Designing an antibody against an Mth938-like domain-containing protein

The site on this Mth938-like domain-containing protein poses a problem of mixed chemistry. Its strands carry both greasy and polar side chains, while a neighbouring helix displays charges of both signs. An antibody must cover the hydrophobic parts without leaving buried polar groups short of partners. Every structure and binding outcome here is a computational prediction, and none comes from an experiment.

Target sequence: MAVPKIDSYHFGMIVIDGRPYLRDVIIYPDRVEGKWWREEGHSVAPADVWEVLQSPPEVLVIGQGSAGRMEVPDETRQRLRQAGIEVIAEPTARACETYHRLCEKRRVVAALHLTC

Starting antibody Fv: VH: EVQLVESGGGLVQPGGSLRLSCAASGFTFELWIMHWVRQAPGKGLEWVAGILPFLEETYYADSVKGRFTISADTSKNTAYLQMNSLRAEDTAVYYCAREHPFSPGAMDYWGQGTLVTVSS VL: DIQMTQSPSSLSASVGDRVTITCRASQDIGDSLAWYQQKPGKAPKLLISWADILESGVPSRFSGSGSGTDFTLTISSLQPEDFATYYCQQVYAIPFTFGQGTKVEIK

Residues are numbered sequentially along each chain. Antibody residues are labelled heavy-chain or light-chain, and unlabelled ones belong to the target. Each candidate is built on and compared with the reference, the best design so far.

Q: Heavy-chain L55 lies against M13 and L22, heavy-chain P101 touches S8 and forms a backbone hydrogen bond with Y9, and light-chain D31 makes a salt bridge with R94. What follows from heavy-chain L55->F and P101->E with light-chain D31->E?

A: Predicted affinity decreases sharply, and no reliable complex emerges. All three side chains grow, so crowding is plausible, but none can be singled out.

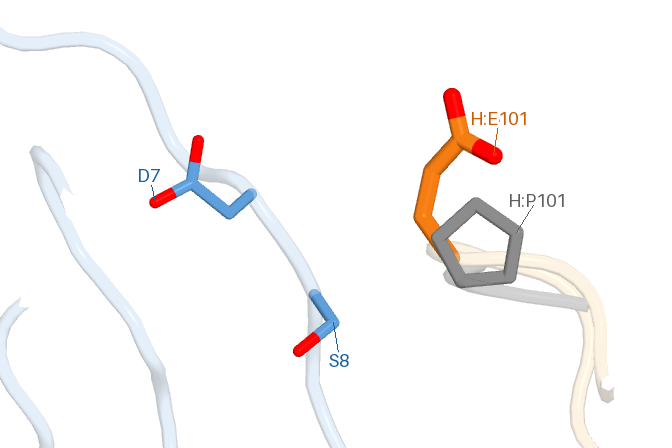
Heavy-chain P101->E near target D7 and S8, with the old side chain gray, the new one orange and target residues blue. Dashes in these pictures mark polar contacts in a single prediction; the text counts only contacts that most of the models share.

Q: Heavy-chain L31, in CDR-H1, covers V15 and P20, while heavy-chain L52, in CDR-H2, meets M13. How do L31->Y and L52->I fare together?

A: The pair is predicted to be severely damaging, leaving the binding mode uncertain. Tyrosine's hydroxyl may suit this greasy patch poorly, or isoleucine's branching may fit badly against M13.

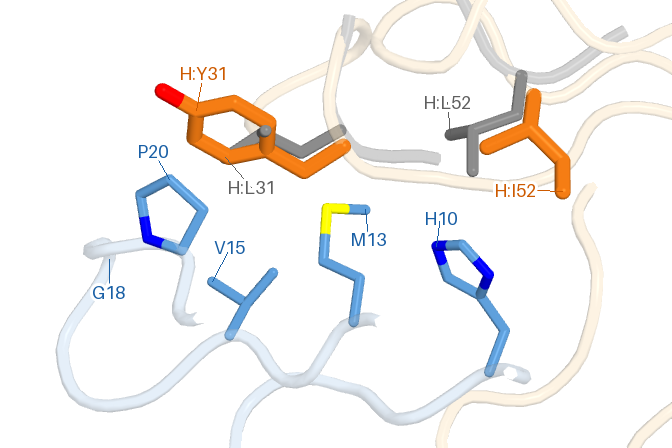
Heavy-chain L31->Y and L52->I beside target M13, V15 and P20.

Q: Heavy-chain W32 rests on S8. What does W32->Y do alone?

A: Predicted affinity decreases steeply, with no dependable placement on the target. This loss belongs to one mutation. Tryptophan's larger ring system probably fills space or supports CDR-H1 in a way tyrosine cannot.

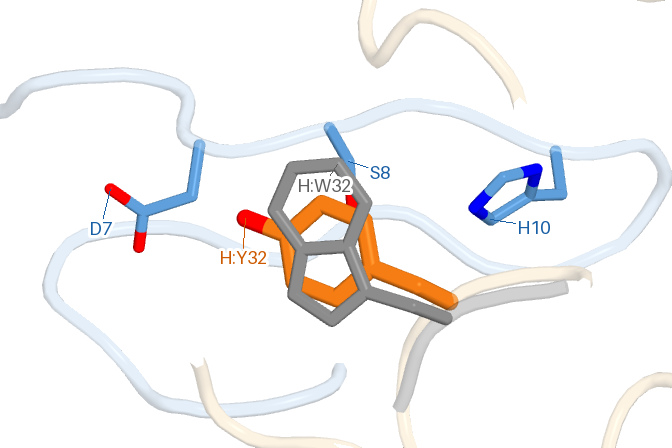
Heavy-chain W32->Y near target D7, S8 and H10.

Q: Heavy-chain F54 spans M13, P20 and L22, next to the V15 and P20 patch under heavy-chain L31. What about L31->I with F54->L?

A: This candidate is predicted to be highly damaging and yields no trustworthy structure. Both replacements remain hydrophobic, which suggests that shape and size matter too.

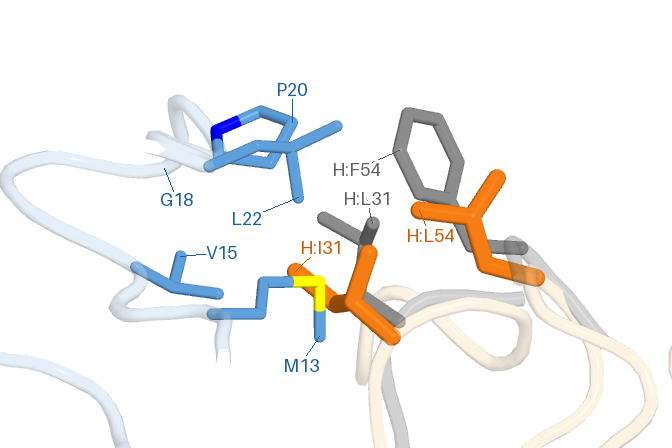
Heavy-chain L31->I and F54->L by target M13, V15, P20 and L22.

Q: Heavy-chain P101, in CDR-H3, sits against S8 and Y9, and light-chain I53 leans on E97. What happens with heavy-chain P101->S and light-chain I53->D?

A: The mutations are predicted to be tolerated, with affinity about unchanged, and the reference stays. Serine keeps proline's contacts and adds a hydrogen bond to the D7 backbone. Aspartate forms a salt bridge with R94 but lies near the negative E97, so attraction and repulsion may cancel.

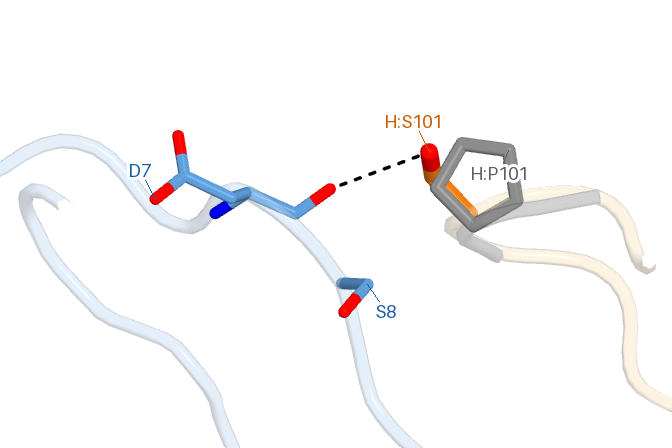
Heavy-chain P101->S next to target D7 and S8.

Q: Heavy-chain L52 and F54 both contact M13, and light-chain D31 pairs with R94. How does the antibody respond to heavy-chain L52->Y and F54->I plus light-chain D31->N?

A: A large decrease in affinity is predicted, without a credible bound arrangement. Moving the aromatic bulk within CDR-H2 may spoil its fit around M13, though the lost charge complicates that reading.

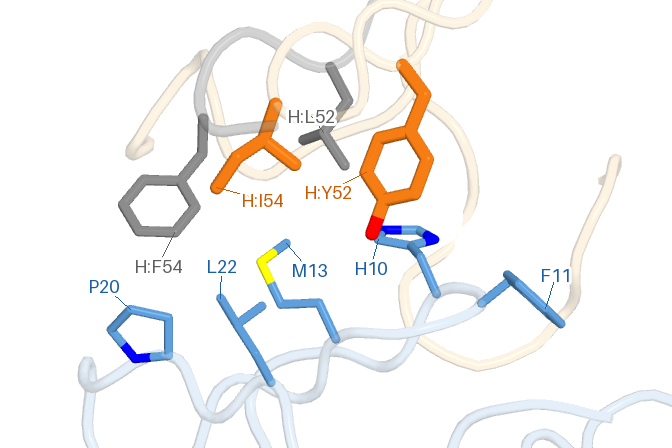
Heavy-chain F54->I and L52->Y around target M13, P20 and L22.

Q: Heavy-chain F102 nestles among I6, D7, C96 and H100. What results from F102->T, together with light-chain D31->K at the salt bridge to R94?

A: Predicted affinity decreases greatly, and the complex cannot be modelled with confidence. Threonine would leave much of the ring's space empty, and lysine could repel R94. Either might be responsible.

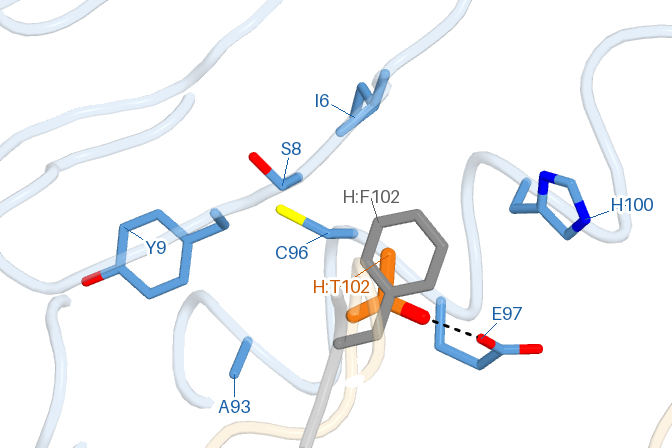
Heavy-chain F102->T among target I6, C96 and H100.

Q: Consider heavy-chain L52->W at M13, heavy-chain F102->A at the I6, C96 and H100 pocket, and light-chain I53->N at E97. What is their combined effect?

A: They are predicted to be very damaging, and the antibody's position is unresolved. Removing the phenyl ring is again a suspect, as is forcing tryptophan into a leucine's space.

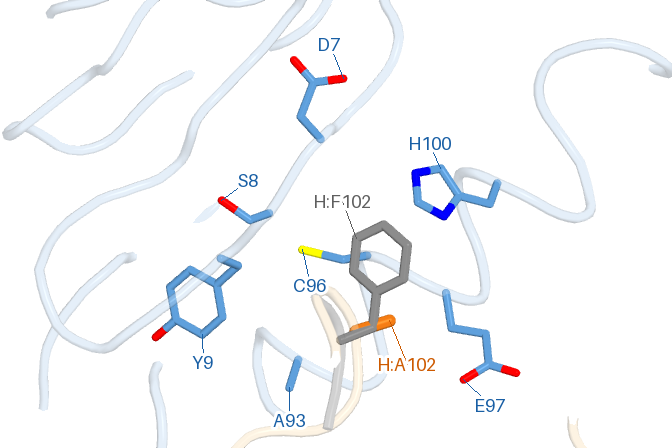
Heavy-chain F102->A near target A93, C96, E97 and H100.

Q: Heavy-chain L31 touches V15 and P20, while light-chain I94, in CDR-L3, has no lasting target contact. What comes of heavy-chain L31->F with light-chain I94->E?

A: Predicted affinity increases, and this candidate becomes the reference. Phenylalanine keeps both contacts and reaches M13, while its backbone hydrogen-bonds to H10. Heavy-chain F102 loses touch with D7, and the new glutamate has no steady partner. A ring without a hydroxyl may cover the hydrophobic patch better, although neither mutation is tested alone.

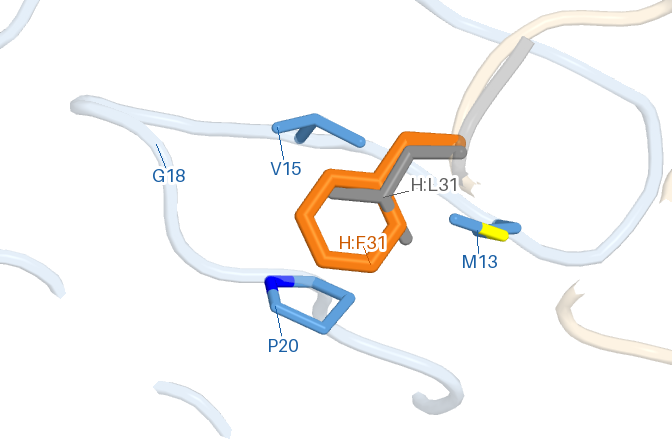
Heavy-chain L31->F over target M13, V15 and P20.

Q: Light-chain D52 only grazes R94, and heavy-chain E57 and light-chain Y92 make no persistent target contact. Where do heavy-chain E57->N and light-chain D52->S and Y92->H lead?

A: The set is predicted to be advantageous and is carried forward. None of the new residues steadily engages the target, so contacts do not explain the gain.

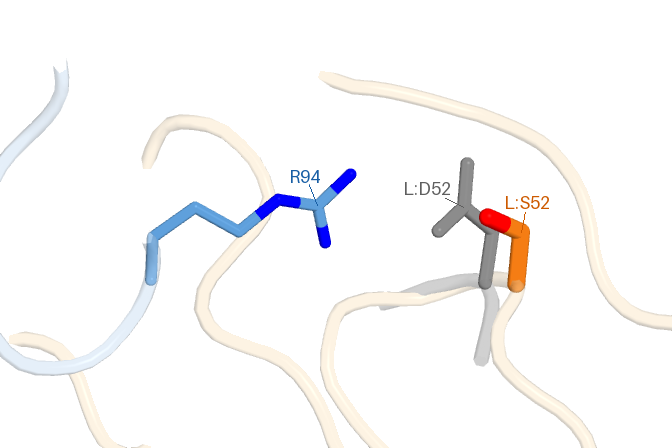
Light-chain D52->S near target R94.

Q: Heavy-chain P101 adjoins S8 and Y9, and heavy-chain P104 lies on A93. How do P101->L and P104->A compare with the reference?

A: Predicted affinity decreases drastically, with no convincing complex. Losing two prolines may loosen CDR-H3, or leucine may be too bulky where the smaller serine is accommodated.

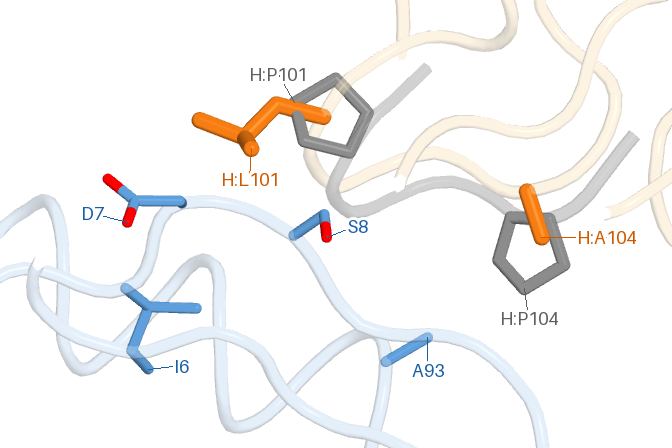
Heavy-chain P101->L and P104->A beside target S8 and A93.

Q: Light-chain D31 still pairs with R94, and light-chain F96 has no stable contact with the target. What do D31->G and F96->W bring?

A: An increase in affinity is predicted, and both join the reference. The salt bridge disappears and neither new residue holds a target contact, so the cause is unclear. That bridge is evidently dispensable here, which casts doubt on its loss as the explanation for earlier setbacks.

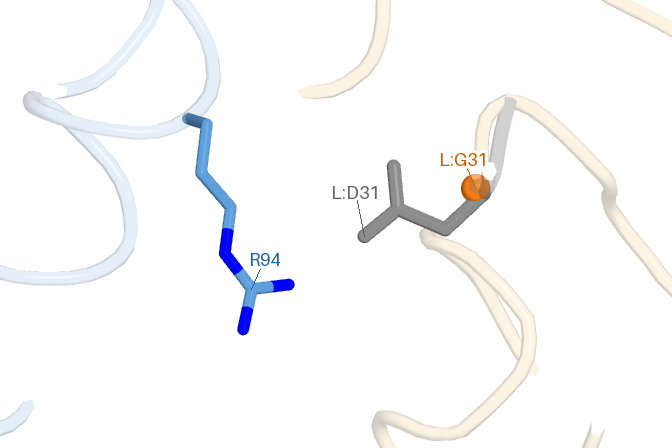
Light-chain D31->G beside target R94.

Q: Heavy-chain F31 covers M13, V15 and P20, and heavy-chain P101 meets S8 and Y9. What if the mutations are F31->V and P101->V?

A: Together they are predicted to be strongly damaging, with no reliable model of binding. Valine may be too short for the first position or too awkwardly branched for the second.

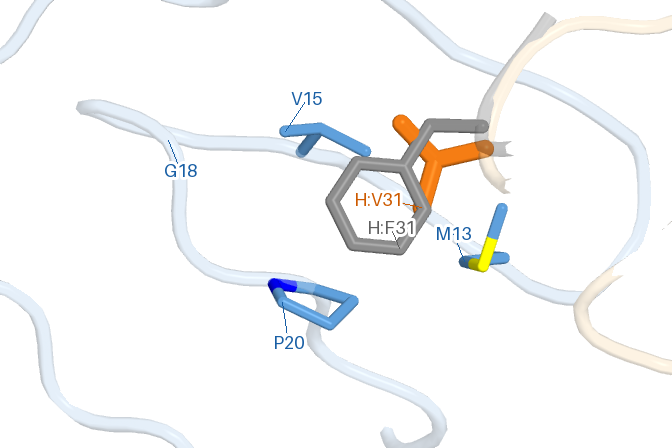
Heavy-chain F31->V by target M13, V15 and P20.

Q: Heavy-chain I33, in CDR-H1, presses against H10. What does I33->T change?

A: This single mutation is predicted to be advantageous and is kept. Threonine hydrogen-bonds to H10, while heavy-chain E99 gives up its own bond to that histidine. Heavy-chain F31 gains a backbone hydrogen bond to S8 and loses M13. A small hydroxyl-bearing side chain probably suits the polar imidazole better than a hydrocarbon does.

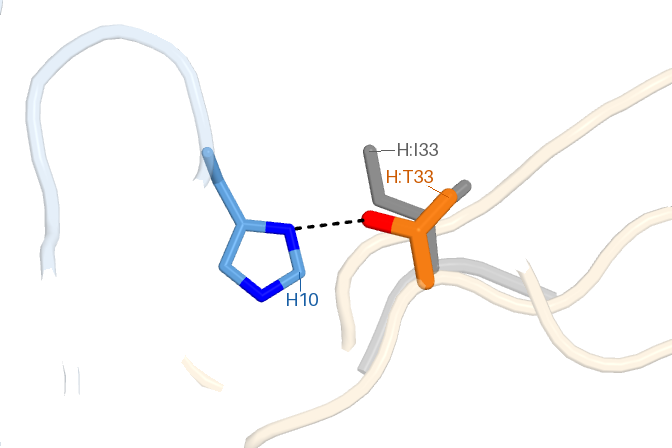
Heavy-chain I33->T next to target H10.

That last candidate is the best overall, with a confidently modelled interface and far higher predicted affinity than the start. It carries heavy-chain L31->F, I33->T and E57->N, and light-chain D31->G, D52->S, Y92->H, I94->E and F96->W.

Final antibody Fv: VH: EVQLVESGGGLVQPGGSLRLSCAASGFTFEFWTMHWVRQAPGKGLEWVAGILPFLENTYYADSVKGRFTISADTSKNTAYLQMNSLRAEDTAVYYCAREHPFSPGAMDYWGQGTLVTVSS VL: DIQMTQSPSSLSASVGDRVTITCRASQDIGGSLAWYQQKPGKAPKLLISWASILESGVPSRFSGSGSGTDFTLTISSLQPEDFATYYCQQVHAEPWTFGQGTKVEIK

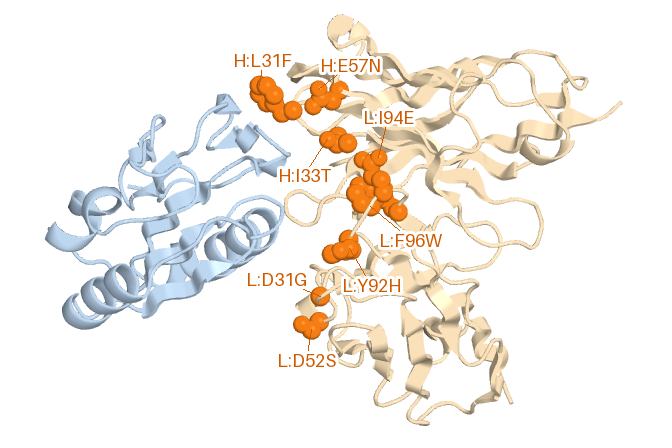
The final complex, with the target pale blue, the antibody pale orange and side chains that differ from the start as orange spheres.

For this target, the predictions favor a heavy chain that matches the strands with both hydrophobic shape and hydrogen bonds. Phenylalanines at heavy-chain 31 and 54 and leucines at 52 and 55 cover M13, V15 and P20. Heavy-chain 32 prefers tryptophan by S8, and 33 prefers threonine by H10, the two preferences shown by single mutations. In the heavy chain's CDR-H3, the favored pattern is a compact proline or serine at 101 with its backbone bonded to Y9, phenylalanine at 102 against I6, C96 and H100, and proline at 104 on A93.

Light-chain W50 and I53 cover the helix around A93, R94 and E97, where a salt bridge appears optional. The predictions argue against shrinking the heavy-chain aromatics, reshaping the CDR-H2 leucines or enlarging heavy-chain 101, though most of these warnings rest on combined mutations.